User: The target is a thioesterase from Actinomycetes, with this sequence: MMNAAMEQTIPPAHKMGIKVVEAGRGHGVASVPIKGNGNHFGVVYAGVQFTVAEMLGGVIALATFDPAKYYPLVKNVDIKFTGMARSDLRAEADLGEDDIARIEAEAAEKGKADFVLDAVVSDEGGQTVSVTHGLYQLRAHGR

The starting design is a 74-residue minibinder: SKVNFFKSEQDFIEMFEKLLRGEEQALKEAEDDDDLDDDDKEEEKAEVRYYFSQLIAALFLIYDGQQEEERNNQ

Co-folded model of the target and the binder:
Amino acid sequence: MMNAAMEQTIPPAHKMGIKVVEAGRGHGVASVPIKGNGNHFGVVYAGVQFTVAEMLGGVIALATFDPAKYYPLVKNVDIKFTGMARSDLRAEADLGEDDIARIEAEAAEKGKADFVLDAVVSDEGGQTVSVTHGLYQLRAHGR
Amino acid sequence: SKVNFFKSEQDFIEMFEKLLRGEEQALKEAEDDDDLDDDDKEEEKAEVRYYFSQLIAALFLIYDGQQEEERNNQ
Repeated sequence: MMNAAMEQTIPPAHKMGIKVVEAGRGHGVASVPIKGNGNHFGVVYAGVQFTVAEMLGGVIALATFDPAKYYPLVKNVDIKFTGMARSDLRAEADLGEDDIARIEAEAAEKGKADFVLDAVVSDEGGQTVSVTHGLYQLRAHGR
Repeated sequence: SKVNFFKSEQDFIEMFEKLLRGEEQALKEAEDDDDLDDDDKEEEKAEVRYYFSQLIAALFLIYDGQQEEERNNQ
């Protein structure tokens, strides 16, 4: 039953082999293998790097904000490529407790609150190969 | 620190149902917003549908990661 539901909702991110490695309040880590995702020069495709980083927006939102009360939307995500992605990759993003408190209070009071997630994509040696700057908006249901 | 987000498969199913209901509610609120013209309503609904699809994908990946971690800790 569960496997059939996953097969019918499997996203392109799942086909890339993206895995959630850590998920908690204000924190997310995902990985993506280079196998199947590299170009002719052995570099992970730019779109794959973007996908593994951008996926953390949903992961962190689910782990942080009550979906019965709030839902997020993405406004803009910028990516900067700072190194050559020649291995399996790991993306990490964090949202601090002060930011979480501000976001929830503002969304509860005004119906919506903008917030930023910065993700760092690193190779197996710990070298940063790309970074994202995502602008999101938390919206309160019924507002 | 790892993936320990769901207490059970039932907890995952309940969260999935919450996301479906939340999407339905957000779509209805966009449709019912008298301050938006028809084009703006359709744009708002498209944004809602898009990001809820991303949330559902994230939910399934979190659960899959938790199941894999539990198997590896046996």

How does it sit on the target?

Expert: Its second helix supplies most of the interface. Binder Tyr51 lies against target Pro72, Leu73, Val74 and Tyr136, while binder Leu55, Ala58, Leu61 and Ile62 cover the target helix spanning Met55 to Leu62. The binder's first helix reaches target Met2, Pro67, Tyr71 and the loop around His141. All structures and outcomes here are computed, not measured in an experiment.

User: Does F12L+Y63F strengthen the binder's hold on the target?

Expert: No, predicted binding stays roughly where it was. Binder Leu12 touches target Met2 as Phe12 does, while position 63 loses its contact with that methionine. That contact appears dispensable here, and the starting design remains the running best.

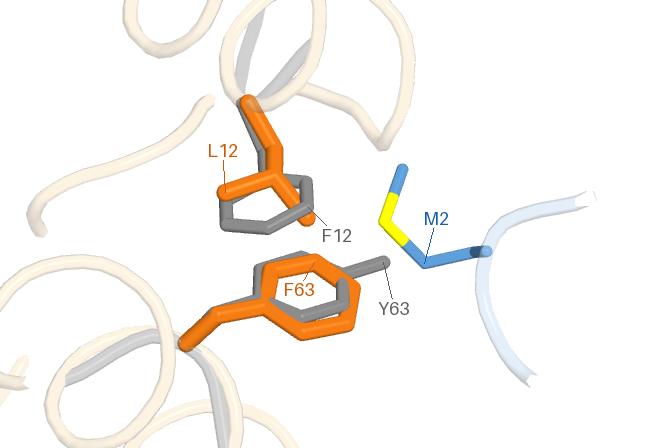
F12L+Y63F beside target Met2, with old side chains in gray, new ones in orange and the target in blue. Dashes in these pictures mark polar contacts in a single prediction; the text goes by what most predictions agree on, which may be fewer bonds.

User: Is Q25N+A26S+E29I harmful or helpful to the complex?

Expert: Very harmful, by the prediction. Originally, binder Gln25 rests on target His141, binder Ala26 meets target Tyr71, and binder Glu29 hydrogen-bonds to the backbone of target Gly142. The variant cannot be placed reliably, so there are no new contacts to show which mutation is responsible.

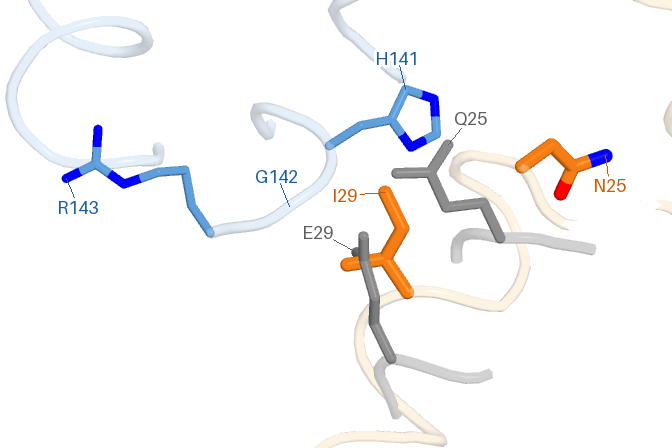
E29I and Q25N, overlaid on the earlier pose, near target His141, Gly142 and Arg143.

User: Verdict on A26I+Y63L?

Expert: Predicted to be strongly detrimental, with no dependable binding arrangement. Isoleucine may be too bulky where binder Ala26 meets target Tyr71, but binder Tyr63, which touches target Met2, changes too.

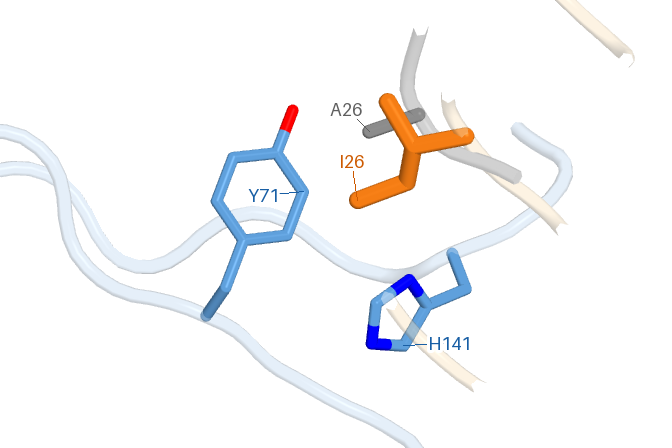
A26I beside target Tyr71 and His141.

User: Does F12L+F52V+L61E tighten the hold?

Expert: No, predicted binding gets much weaker, and the binder's position becomes uncertain. Binder Leu61 normally sits among target His14, Ile18 and Met55, where burying a charge would probably be costly. Shrinking binder Phe52 could also remove packing against target Tyr71.

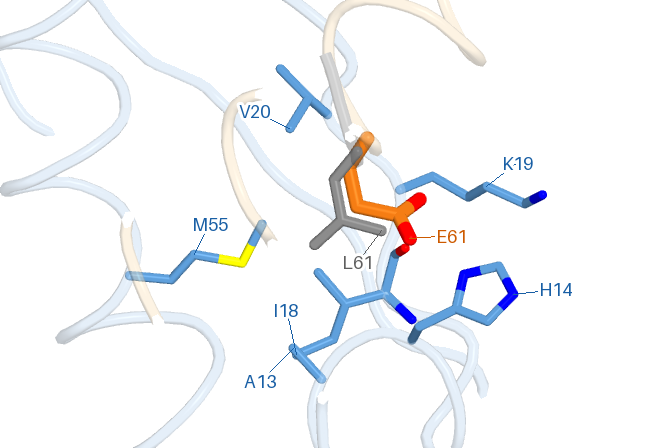
L61E among target His14, Ile18, Val20 and Met55.

User: Does K2N+E29Y+Y51V harm or help the complex?

Expert: It harms the modelled complex greatly. Binder Val51 keeps only target Leu73 from the tyrosine's broad patch and loses the hydrogen bond to the backbone of target Gly58. Binder Tyr29 trades its own position's hydrogen bond for packing against target His141 and Gly142, and binder Asn2 meets target Glu22. Lost reach at position 51 is a plausible contributor.

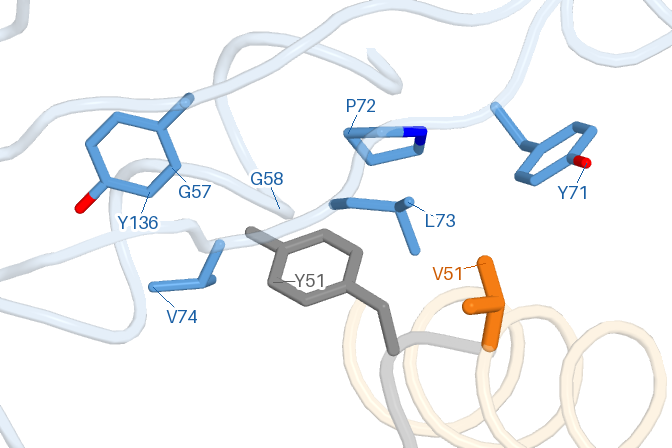
Y51V near target Gly58, Pro72, Leu73, Val74 and Tyr136.

User: What is the verdict on Y51M?

Expert: Beneficial in the prediction, and it becomes the running best. Binder Met51 keeps target Pro72, Leu73 and Val74, while giving up target Tyr136 and the Gly58 hydrogen bond. Next door, binder Tyr50 gains a hydrogen bond to target Glu54 and contact with target Val74, and binder Leu61 reaches target Val20. The flexible methionine may cover the nonpolar patch while letting its neighbours settle closer.

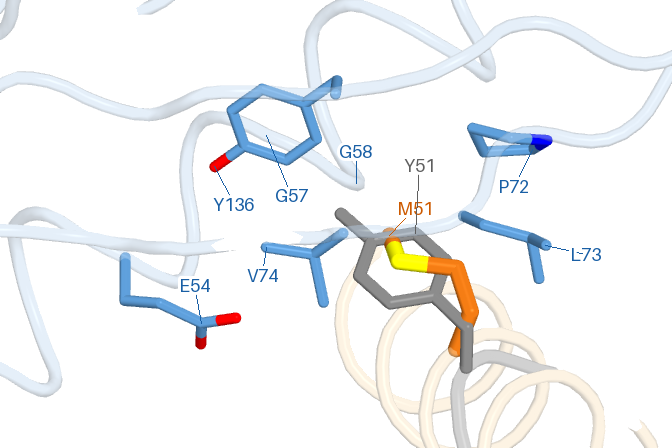
Y51M with target Glu54, Pro72, Leu73, Val74 and Tyr136.

User: Does L19M+Q54E+D64L strengthen binding?

Expert: No, computed binding is far weaker. Binder Gln54 hydrogen-bonds to target Glu54, so replacing it with glutamate brings negative charges together, and binder Tyr50 loses its bond there too. Binder Met19 keeps the contact with target Leu62, and binder position 64 shifts from target Met6 to His14. Repulsion is a likely cause, though it is not isolated.

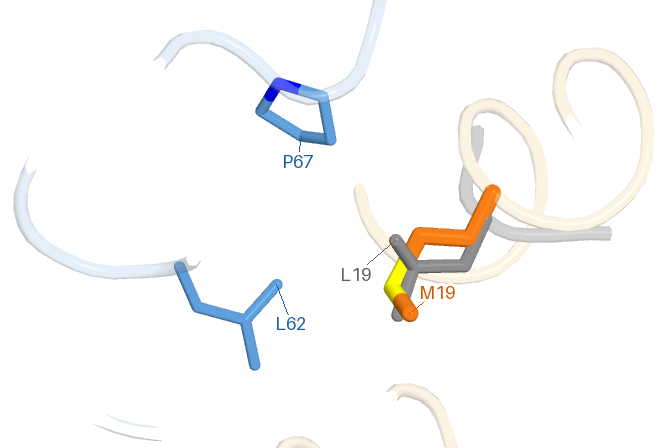
L19M beside target Leu62 and Pro67.

User: Is A26N harmful or helpful?

Expert: Severely harmful in the prediction. This mutation alone leaves the binder without a reliable placement. Binder Ala26 sits against the ring of target Tyr71, and a larger, polar amide probably fits that spot poorly.

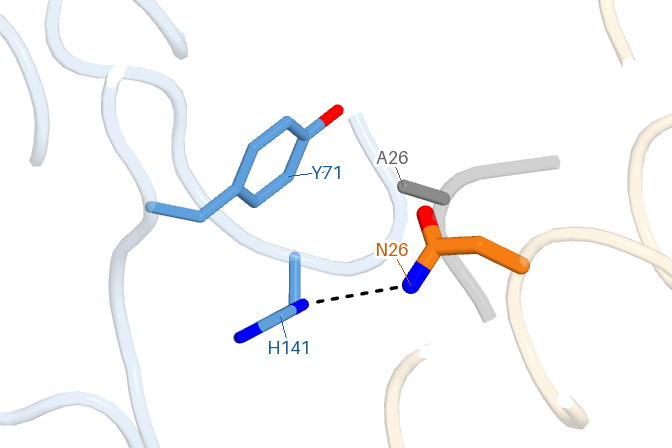
A26N next to target Tyr71 and His141.

User: Verdict on Q54L?

Expert: Predicted to be neutral, so it is not kept. Binder Leu54 exchanges the hydrogen bond to target Glu54 for packing against target Glu54, Met55 and Gly58. The gain and the loss seem to balance.

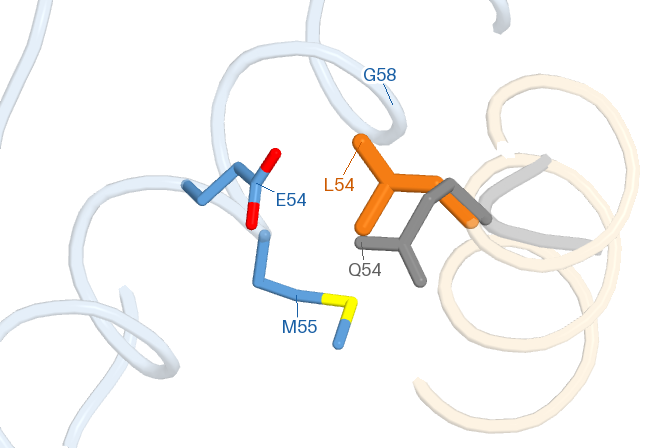
Q54L with target Glu54, Met55 and Gly58.

User: Does A58N+E68S improve the binder's grip?

Expert: No, the expected grip is much weaker. Binder Ala58 lies against target Gly58 and Val59. Asparagine bonds to the backbone of target Met55 but loses target Val59, and binder Tyr50 and Met51 lose contacts, suggesting that its bulk displaces the helix. Binder Ser68 also gives up the salt bridge to target Lys19, so either mutation could matter.

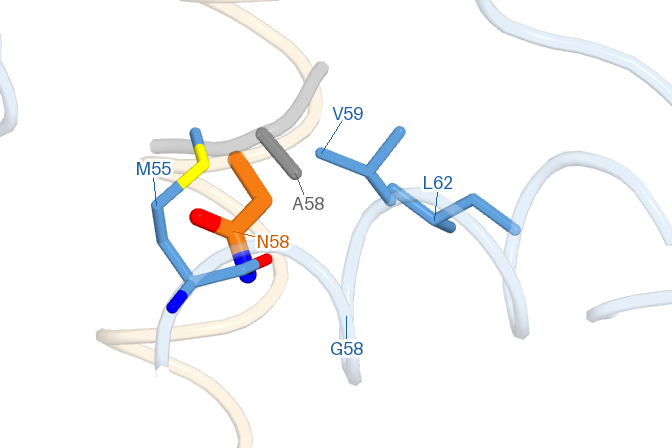
A58N against target Met55, Gly58, Val59 and Leu62.

User: Is E29Q+E44P harmful or helpful to the complex?

Expert: Harmful, as modelled. Binder Gln29 keeps the hydrogen bond to target Gly142 and adds one to the backbone of target Ala140. Binder Pro44, however, loses the salt bridge to target Arg139, and proline, lacking a backbone amide hydrogen, may disturb the second helix.

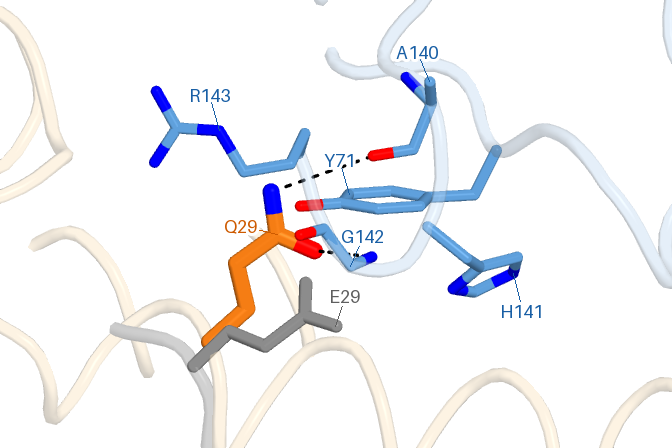
E29Q near target Ala140, His141 and Gly142.

User: Your verdict on Q54I+G65A?

Expert: Computed to be beneficial, and both mutations join Y51M in the running best. Binder Ile54 presses against target Glu54 in place of the hydrogen bond. Binder Ala65 rests on target Val20, which glycine only grazes, and binder Met51 now reaches target Tyr136. Alanine may also steady the helix, but the step does not separate the mutations.

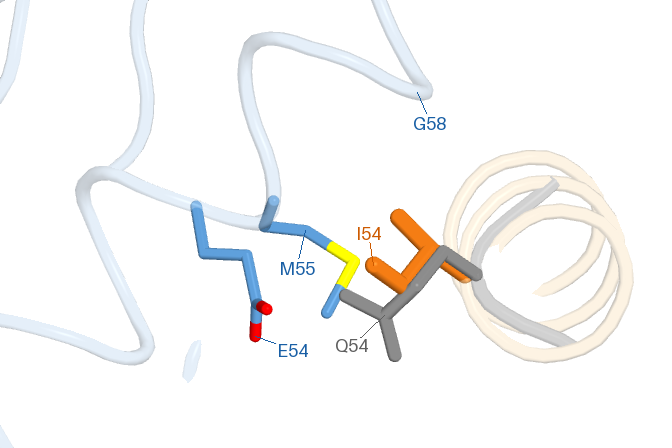
Q54I beside target Glu54, Met55 and Gly58.

User: Does G22A+E47D+S53A strengthen the hold?

Expert: No, predicted binding is about the same, and the running best stands. The shorter binder Asp47 loses a salt bridge to target Lys75, and the new alanines only brush the target. Binder Lys18 and Leu19 gain contact with target Pro67, perhaps offsetting any loss.

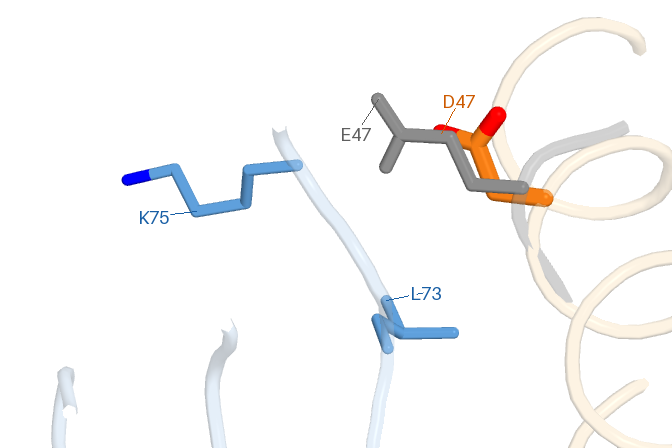
E47D near target Leu73 and Lys75.

User: Does E47F+M51I harm or help?

Expert: It is predicted to do considerable harm. Binder Phe47 loses the bridge to target Lys75 and finds no stable partner. Binder Ile51 keeps target Pro72, Leu73 and Val74 but not Tyr136, and binder Tyr50 leaves target Val74. The previous step tolerates losing that bridge, so branching near the backbone at 51 or the unpartnered ring at 47 seems a likelier cause.

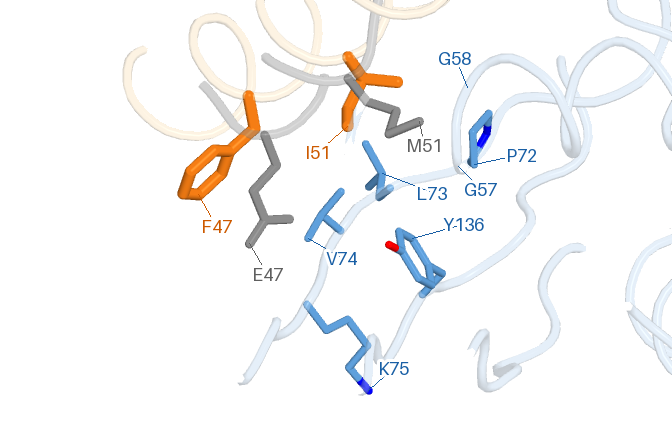
M51I and E47F with target Pro72, Leu73, Val74, Lys75 and Tyr136.

User: Verdict on A26S?

Expert: Detrimental in the prediction. Binder Ser26 still touches target Tyr71, while farther away binder Met51 loses target Tyr136 and binder Ile54 gains target Met55. Even a small hydroxyl seems less suited to this spot than alanine's plain methyl.

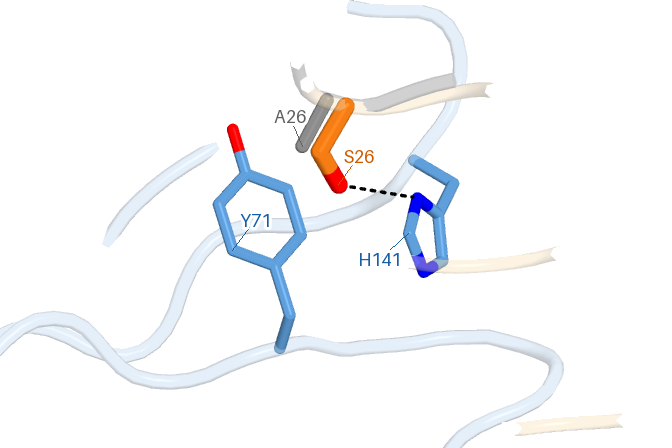
A26S beside target Tyr71 and His141.

User: Does G22A+E47D+I54L make binding stronger?

Expert: No, computed binding hardly moves, so none is kept. Binder Leu54 adds contact with target Met55 and Gly58, and binder Ala22 meets target Pro67. Against that, the bridge to target Lys75 goes, as does binder Met51's contact with target Tyr136. These trades may cancel out.

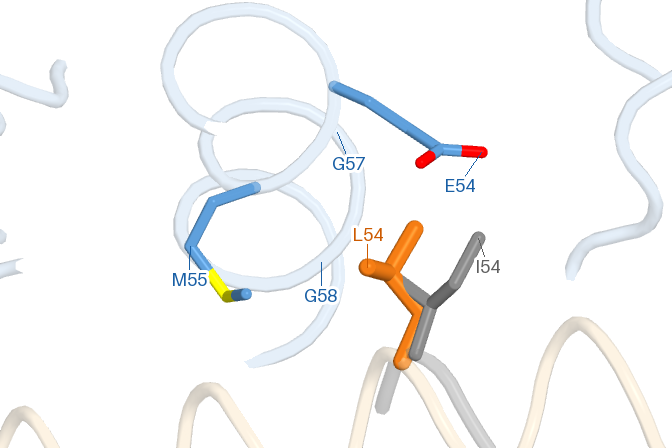
I54L with target Glu54, Met55, Gly57 and Gly58.

User: Is F5M+E44L+E47D harmful or helpful?

Expert: Helpful, by the prediction, and all three enter the running best. Binder Met5 keeps target Ala63 but loses target Leu62. Binder Leu44 and Asp47 give up salt bridges to target Arg139 and Lys75 and only skim the surface, while binder Asp64 loses its contacts with target Met6 and Lys19. The contacts do not explain this gain.

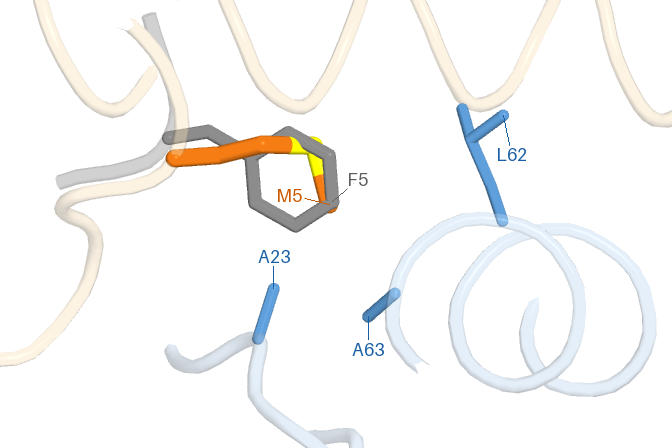
F5M near target Ala23, Leu62 and Ala63.

User: What is the verdict on E29M+L44P+E68R?

Expert: Predicted to be detrimental, leaving the running best unchanged. Binder Met29 cannot keep the hydrogen bond to target Gly142. Binder Arg68 bonds to the backbone of target Val20 but replaces a salt bridge with a positive charge beside target Lys19. Binder Pro44 makes no lasting contact and may strain its helix. Any of these could contribute.

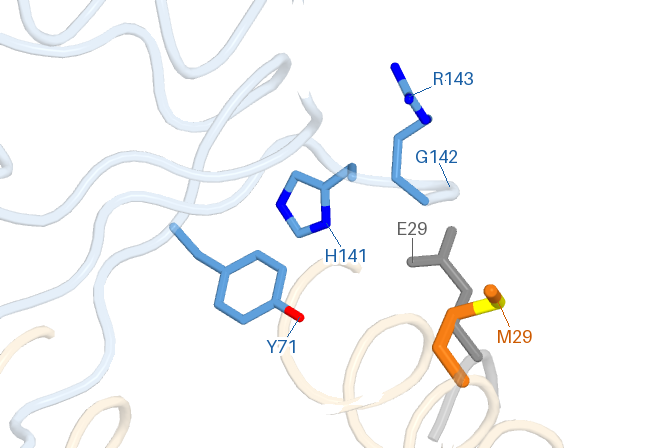
E29M near target His141, Gly142 and Arg143.

User: Which design is best overall?

Expert: The one carrying F5M+E44L+E47D+Y51M+Q54I+G65A, which is predicted to bind far better than the start: SKVNMFKSEQDFIEMFEKLLRGEEQALKEAEDDDDLDDDDKEELKADVRYMFSILIAALFLIYDAQQEEERNNQ

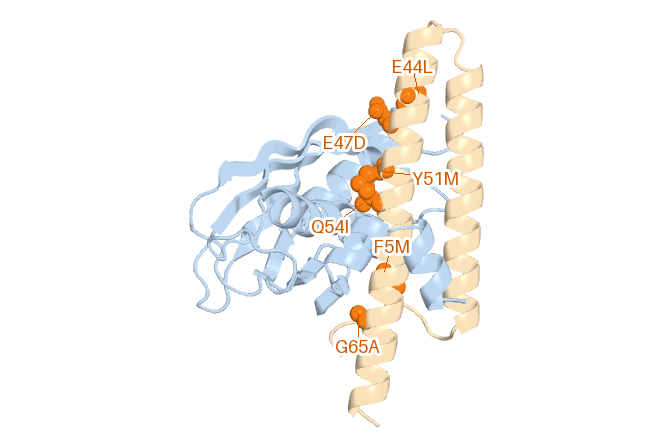
The whole final complex, with the target pale blue, the binder pale orange and side chains that differ from the start as orange spheres.

User: What does this target want from a binder?

Expert: The predictions favor a mostly nonpolar helical face, with binder Leu55, Ala58, Leu59, Leu61 and Ile62 covering the target helix from Met55 to Leu62. At binder position 51, facing target Pro72 to Val74, flexible methionine does better than tyrosine, while valine and isoleucine appear only in much poorer combinations. Binder position 54 accepts glutamine, leucine or isoleucine, and isoleucine improves the design when paired with binder Ala65 against target Val20.

They also favor small side chains where the surfaces come close. Binder Ala26 against target Tyr71 is the clearest case, since serine and asparagine each do worse alone. Binder Ala58 may be similar, on less direct evidence.

The favored design keeps polar links from binder Glu29 to the backbone of target Gly142, binder Tyr50 to target Glu54, and binder Glu68 to target Lys19. The salt bridges from binder positions 44 and 47 appear dispensable. Judging from combined mutations, the predictions discourage like charges beside target Glu54 or Lys19, a charge in place of binder Leu61, and proline at position 44 in the binder's second helix.